A binder at this site must cover a patch of β-strand, loop and helix where exposed backbone, aromatic rings and charges of both signs lie close together. Burying a polar group costs it its water, so the problem is where to offer hydrogen bonds and where to offer hydrocarbon.

The target is an exonuclease domain-containing protein from Tumebacillus: MTYVIFDLEWVATFAKGQVPEIISIGAVKLDRDLNECGQFASFVRPKRARMLNKRTVRMTKIRPEDVRTSEDFAKVWKKFLQWIGDEEYFLLTWGPTDIRTLLANCKMHRVPLAWLRNYNDLQAEFGRLQELKNQTGLMEALEALQLKPIGAHHSAVDDARNTAQIFKSLYNKLQLVRNNHAGLLKAFAPKQPRRPSRTLSTQSRTRRGKHEERVERAGRKP

The starting binder is a nanobody: QVQLQESGGGLVQPGGSLRLSCAASGLTISFYAMGWFRQAPGKEREFVAMIIWSSGSTDYADSVKGRFTISRDNGKNTVYLQMDSLKPEDTAVYYCAAGPSVGSGYTRPRFYTSWGQGTQVTVSS

Co-folded model of the target and the binder:
């Protein structure tokens, strides 16, 4: 049993029905004893958003050349699944926007969903355990748990590491769900999309948003 | 706790050679890639070389290809940077880093999660 904590970054969208295309993935893997046993980080070349808009570059600090020379989503996701390996795993994120965005990109790139098995939203679990009505940003949750943020800036891998800190801190209280792919498809699979109101879900700078917004990012390491 | 310690820096004449070492502890090194970065005064930290520990696969910045060689010693948890045909432009603080062994962003410092303190390399006559 392993725990794969991941974070995504995507292109900000301005039009209805536009898929927010993933441009970065970062992840850490924990073994059954919660010891780190791997990291994954990659840029992703978007299919339709060939040039990053100024808003996306400003928010993520991802350069257009980083993504332009990268492999597309289908190839990167295949490498990600290979990196996870054959051992049974949980997939974990901070908030529901990452899984929603991931499923939309899988549909866009015709990527099969056999990998979608044991997914849990740690932001929802944090809210349940703290008896909160509103979503809590990653940095706010770290502060509430008296955990020091890792990294100087948002990046997908550092946000995944920070999410992993919270996971370890709450581990004995978590109610992790298994074999929940059917429910996830019902809840998060691409449908008639609502207009996203977000300027990219980098970093807690999106705390002003409403319920549909996410704030998860991995930061750069010094 | 991960610790990376560089050694082997110093002063050398143009055309000379140095070998840098980076001893790693507090990690299962086969899960990681090891990289060398450098930073000249007033400049950003730039990629020099990387090695994926488990496979031995390597990559280099264009500016050092053919002159620098990264290698590893499995028995000592140590990565090396052999620097030959040194130029004044190679003068910098050299940093060892550990990060993801899988992915495509390894030329960016942002993807490396652990760093050494650095060792000075000065190429001057």

Numbering runs sequentially along each chain, without an antibody scheme. All structures and outcomes here are computed, and no affinity is measured. Each mutant is compared with the parent sequence, the best design up to that point.

## Mutant 1

Is changing the binder's proline 100 to isoleucine, serine 101 to proline, glycine 105 to leucine and threonine 113 to proline favourable for binding?

It is predicted to be strongly unfavourable, and no reliable complex emerges. In the parent, CDR3 residue Pro100 lies against the target strand at Gln39, Phe40 and Ala41, while Thr113 meets target Arg161. Removing a proline and adding others may reshape the loop.

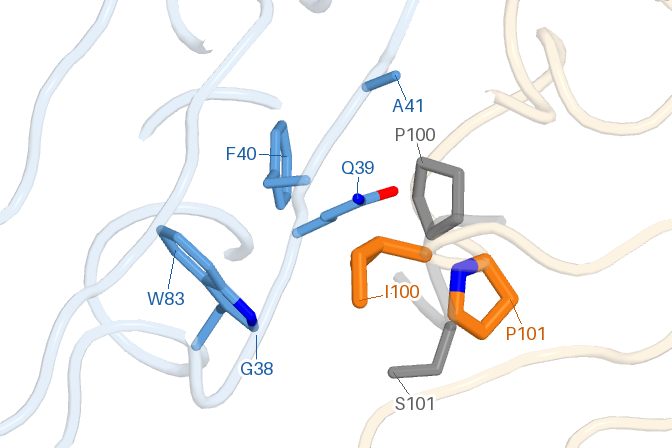
Proline 100 to isoleucine and serine 101 to proline, overlaid on the parent pose near target Gln39 and Phe40, with old side chains gray, new ones orange and target residues blue. Only one of the repeated predictions is pictured each time, with dashes for its possible hydrogen bonds; the discussion ignores those that don't recur across predictions.

## Mutant 2

How do phenylalanine 31 to tyrosine, proline 100 to valine, serine 104 to alanine and proline 109 to leucine affect binding strength?

Predicted strength falls sharply, with no dependable pose. The parent's Phe31, in CDR1, touches target Cys37, and its Ser104 grazes the strand. Losing Pro100 and Pro109 could loosen CDR3, although Pro109 has no steady target contact.

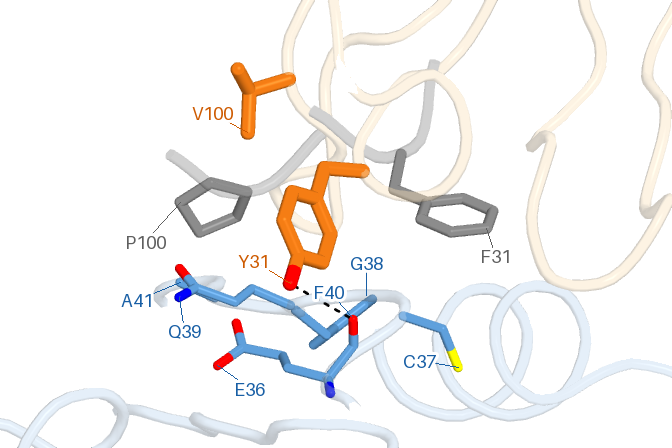
Phenylalanine 31 to tyrosine and proline 100 to valine, near target Cys37 and Gln39.

## Mutant 3

Do arginine 110 to asparagine and phenylalanine 111 to valine damage the interface?

Yes, predicted binding suffers badly, and the binder's placement becomes uncertain. Its Arg110 hydrogen-bonds to the backbone of target Thr60, and its Phe111 covers target Ala41, Ser42 and Phe43. The shorter replacements may not reach these partners.

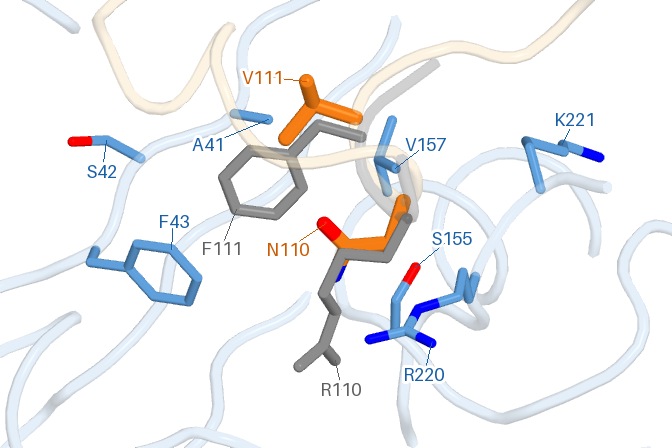
Arginine 110 to asparagine and phenylalanine 111 to valine, overlaid on the parent pose near target Ala41 and Phe43.

## Mutant 4

With valine 102 to arginine and arginine 108 to histidine, does the binder gain or lose affinity?

It gains substantially in predicted affinity and becomes the parent sequence. Where Val102 only brushed the strand, Arg102 rests against target Phe40 and Trp83 and forms a backbone hydrogen bond with Ala41. His108 keeps contact with target Phe43, giving up a salt bridge to Asp66 but escaping the like charge of Arg63, possibly a good trade. Binder Arg110 also gains contact with target Phe43, Ile62 and His153.

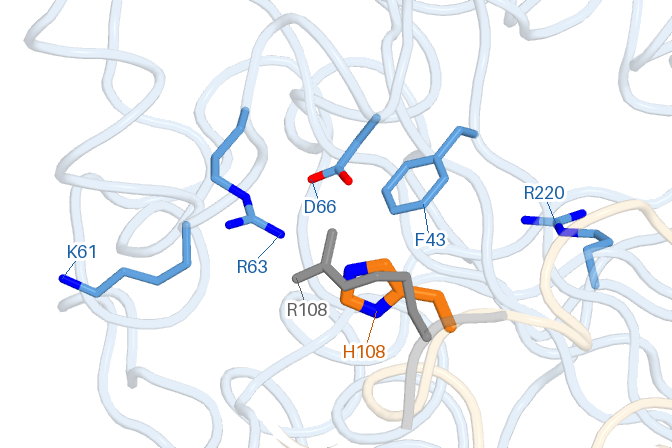
Arginine 108 to histidine, near target Phe43, Arg63 and Asp66.

## Mutant 5

Do phenylalanine 31 to alanine, proline 100 to lysine and glycine 105 to alanine enhance binding?

No, predicted binding is greatly reduced, and the complex cannot be placed reliably. The mutant removes the ring beside target Cys37, puts a flexible, charged residue against the strand and adds a methyl near target Ala41 and Ser42. Any of these could contribute.

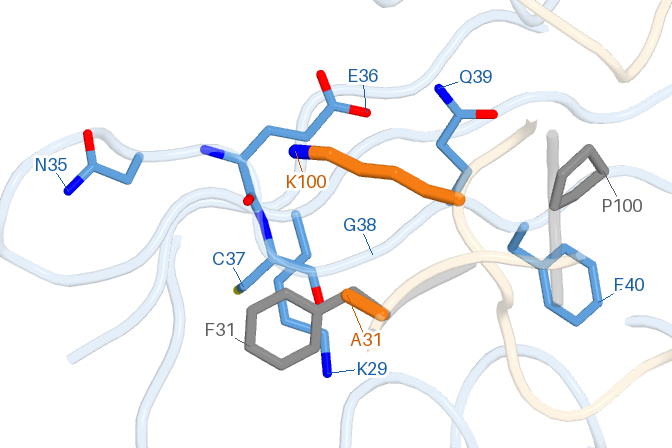
Proline 100 to lysine and phenylalanine 31 to alanine, overlaid on the parent pose near target Cys37 and Gln39.

## Mutant 6

Would a mutant with phenylalanine 31 to asparagine, alanine 98 to valine, arginine 102 to valine and threonine 113 to serine be preferred over the parent?

Yes, it is predicted to bind better, and all these mutations carry forward. Asn31 still touches target Cys37, and Val102 keeps the contacts of Arg102, so these evidently need neither a ring nor a charge. Ser113 retains the hydrogen bond to target Arg161 but loses Gln39 and Val157, and Val98 has no steady contact. The contacts do not explain the gain.

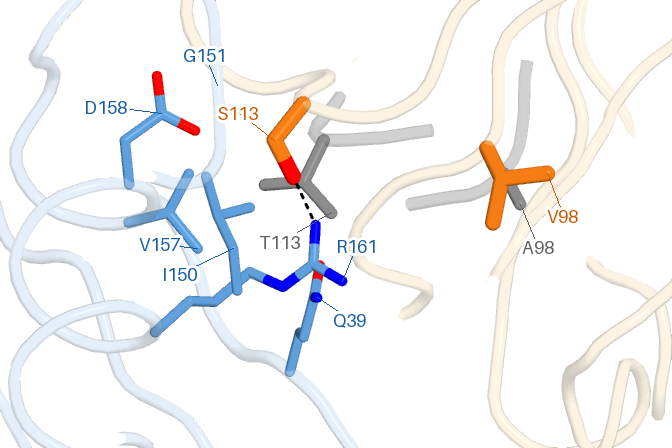
Threonine 113 to serine and alanine 98 to valine, near target Gln39 and Arg161.

## Mutant 7

Are glycine 103 to threonine, phenylalanine 111 to leucine and serine 114 to aspartate favourable or unfavourable?

They are computed to be very unfavourable, leaving no trustworthy pose. Binder Gly103 skims target Phe40, Ala41 and Ser42, where a branched side chain may not fit. Leucine also replaces the ring beside target Phe43, and any attraction between Asp114 and target Arg161 fails to compensate.

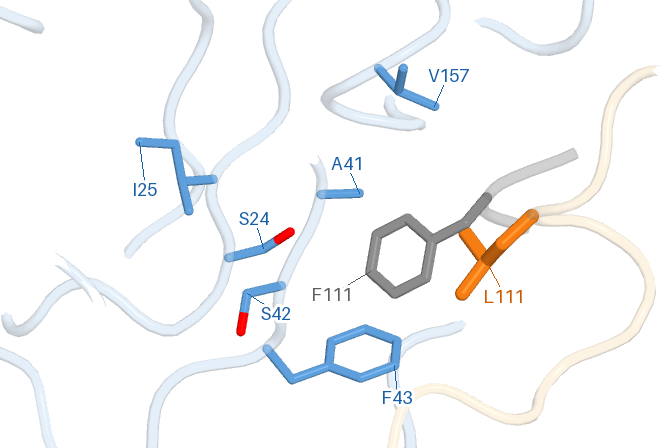
Phenylalanine 111 to leucine, near target Ala41 and Phe43.

## Mutant 8

What is the impact of alanine 33 to glycine, tryptophan 53 to glutamate and phenylalanine 111 to glutamine?

Predicted binding strength increases, making this the parent sequence. Gln111 still lies against target Ala41 and Phe43, and adds hydrogen bonds to the Ala41 backbone and, through its own backbone, to Gln39. Binder Tyr32 gains bonds to the backbone of target Cys37 and Gly38, and Val98 to Gln39, though Arg110 and Ser113 lose some packing. An amide plausibly suits exposed backbone, but positions 33 and 53 could help indirectly despite lacking steady contacts.

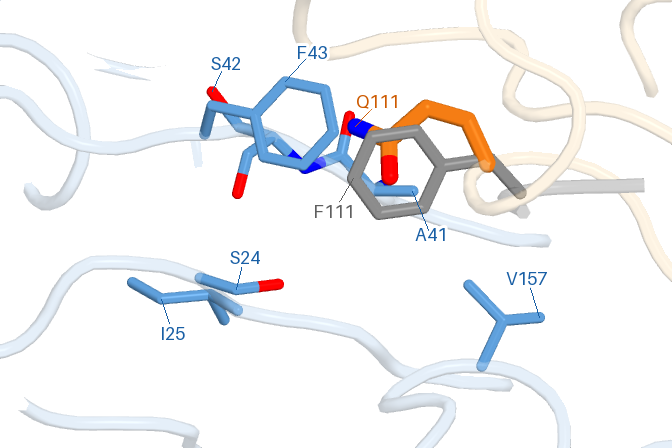
Phenylalanine 111 to glutamine, near target Ala41, Ser42 and Phe43.

## Mutant 9

Is the interface harmed by glycine 99 to isoleucine and glycine 105 to aspartate?

Yes, modelled binding suffers severely, with no convincing docked position. These glycines only graze target Gln39 and Phe43, respectively. Their value may lie in allowing tight turns or close approach.

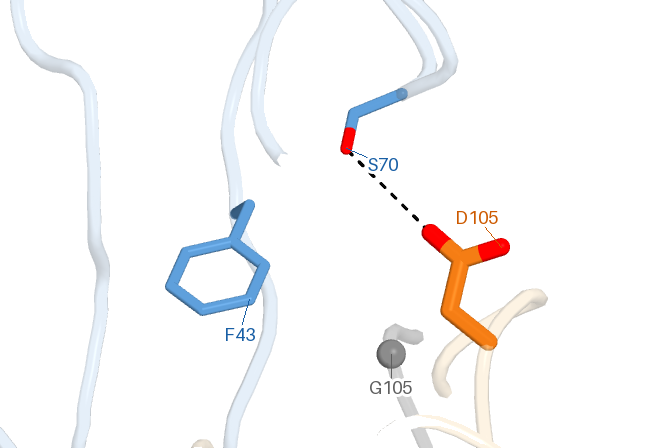
Glycine 105 to aspartate, near target Phe43 and Ser70.

## Mutant 10

Is affinity gained or lost with arginine 110 to glycine and glutamine 111 to phenylalanine?

Much predicted affinity is lost. The parent's Arg110 bonds to the backbone of target Thr60 and His154 and lies along Lys61 and Ser155. Neither Gly110 nor Phe111 holds a steady contact, and the pose shifts. New backbone bonds from binder Ser101 and Gly103 to target Ala41 apparently cannot replace the lost anchors.

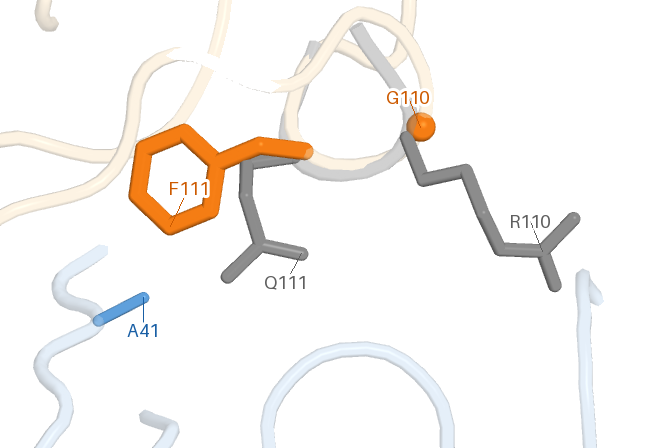
Arginine 110 to glycine and glutamine 111 to phenylalanine near target Ala41, with the old binder overlaid on the new pose.

## Mutant 11

Does the combination of glycine 103 to phenylalanine, glutamine 111 to isoleucine and serine 113 to glutamate enhance binding?

No, it greatly weakens predicted binding and yields no credible complex. The parent's Ser113 bonds to target Asp158 and Arg161, and glutamate may be repelled by the former. Isoleucine lacks the amide of Gln111, and a ring at 103 could crowd the strand.

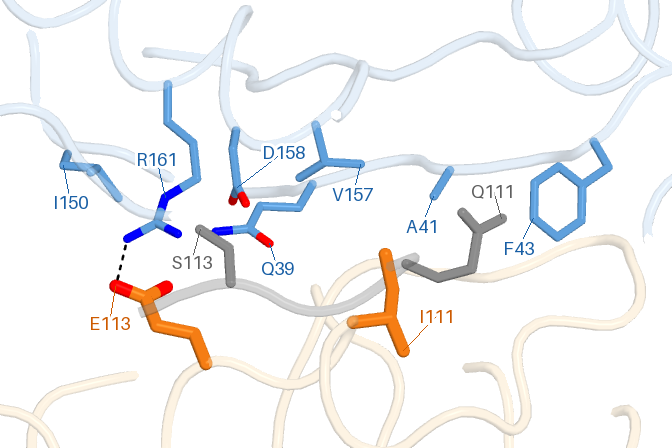
Serine 113 to glutamate and glutamine 111 to isoleucine, near target Ala41, Asp158 and Arg161.

## Mutant 12

Is a binder with tyrosine 32 to phenylalanine, valine 102 to lysine, glutamine 111 to isoleucine and serine 113 to methionine preferable to the parent?

No, the parent is predicted to bind far better. Without the hydroxyl, Phe32 loses the bonds to target Glu36, Cys37 and Gly38. Ile111 and Met113 touch the target but no longer hydrogen-bond to it. Lys102 keeps valine's contacts and adds a backbone bond to target Gln39, so the lost polar contacts are the likelier cause.

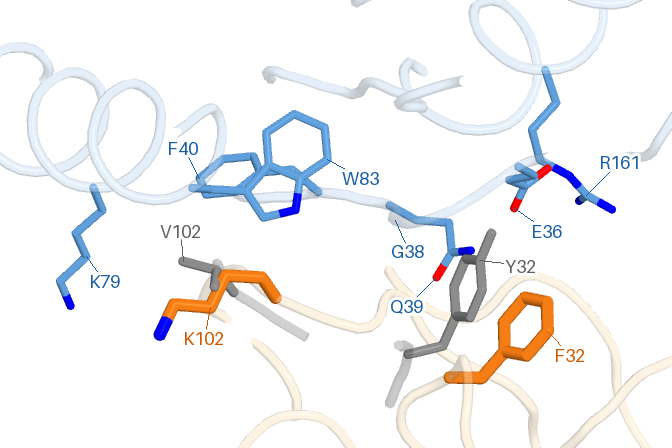
Valine 102 to lysine and tyrosine 32 to phenylalanine, near target Glu36, Phe40 and Trp83.

## Mutant 13

Is it favourable to change histidine 108 to arginine and glutamine 111 to phenylalanine?

The prediction is strongly unfavourable. Arg108 restores the salt bridge to target Asp66, but Phe111 cannot bond to the Ala41 backbone. Binder Tyr32, Val98 and Pro100 also lose strand contacts, suggesting a poorer fit that the salt bridge does not repay.

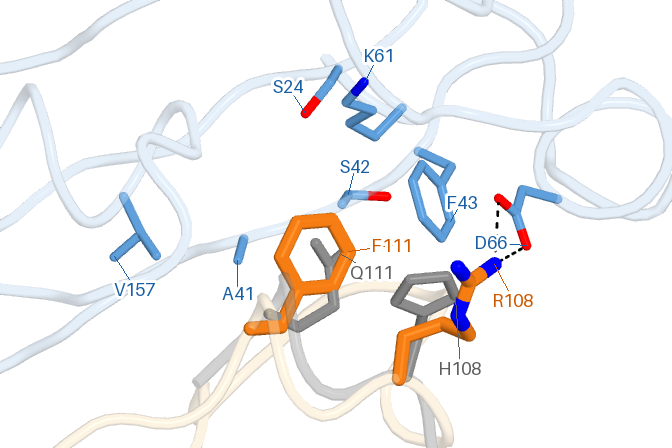
Glutamine 111 to phenylalanine and histidine 108 to arginine, near target Ala41, Phe43 and Asp66.

## Mutant 14

What happens to binding strength with serine 101 to proline and arginine 110 to methionine?

It drops steeply in the prediction. Proline has no backbone NH, and Ser101's backbone bond with target Gln39 disappears, as does Pro100's contact with Gln39 and Phe40. Met110 lies against target Lys61, Ile62 and Ser155 but loses arginine's hydrogen bonds. Either loss could matter.

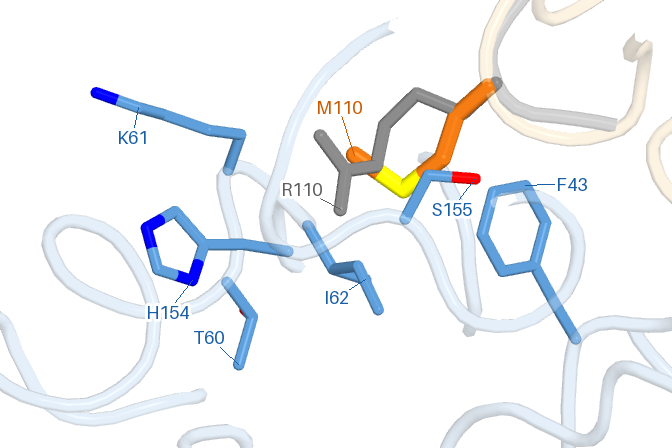
Arginine 110 to methionine, near target Thr60, Lys61 and His154.

## What the target wants

The best design overall is mutant 8, predicted to bind far better than the start through a confidently modelled interface: QVQLQESGGGLVQPGGSLRLSCAASGLTISNYGMGWFRQAPGKEREFVAMIIESSGSTDYADSVKGRFTISRDNGKNTVYLQMDSLKPEDTAVYYCAVGPSVGSGYTHPRQYSSWGQGTQVTVSS

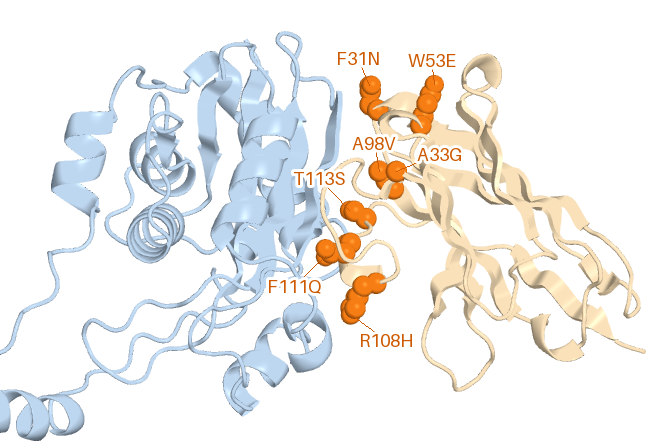
The final complex, with the target pale blue, the binder pale orange and side chains that differ from the start as orange spheres.

Because mutations always come in groups, each position's preference is an inference. The predictions favour a CDR3 that follows the target strand from Gln39 to Phe43, with backbone hydrogen bonds from binder Ser101, Val102 and Ser104. Pro100 and the glycines at 99, 103 and 105 appear to support that shape, and Val102 supplies enough hydrocarbon for target Phe40 and Trp83.

Around this core, they favour polar binder side chains: Tyr32's hydroxyl near target Glu36 to Gly38, His108 against Phe43, Arg110 reaching the Thr60 and His154 backbone, Gln111's amide at Ala41, and a small hydroxyl at 113 for Asp158 and Arg161. They argue against enlarging the CDR3 glycines, removing Pro100, placing proline at 101, returning arginine to 108, or trading these hydrogen bonds for hydrophobic contact.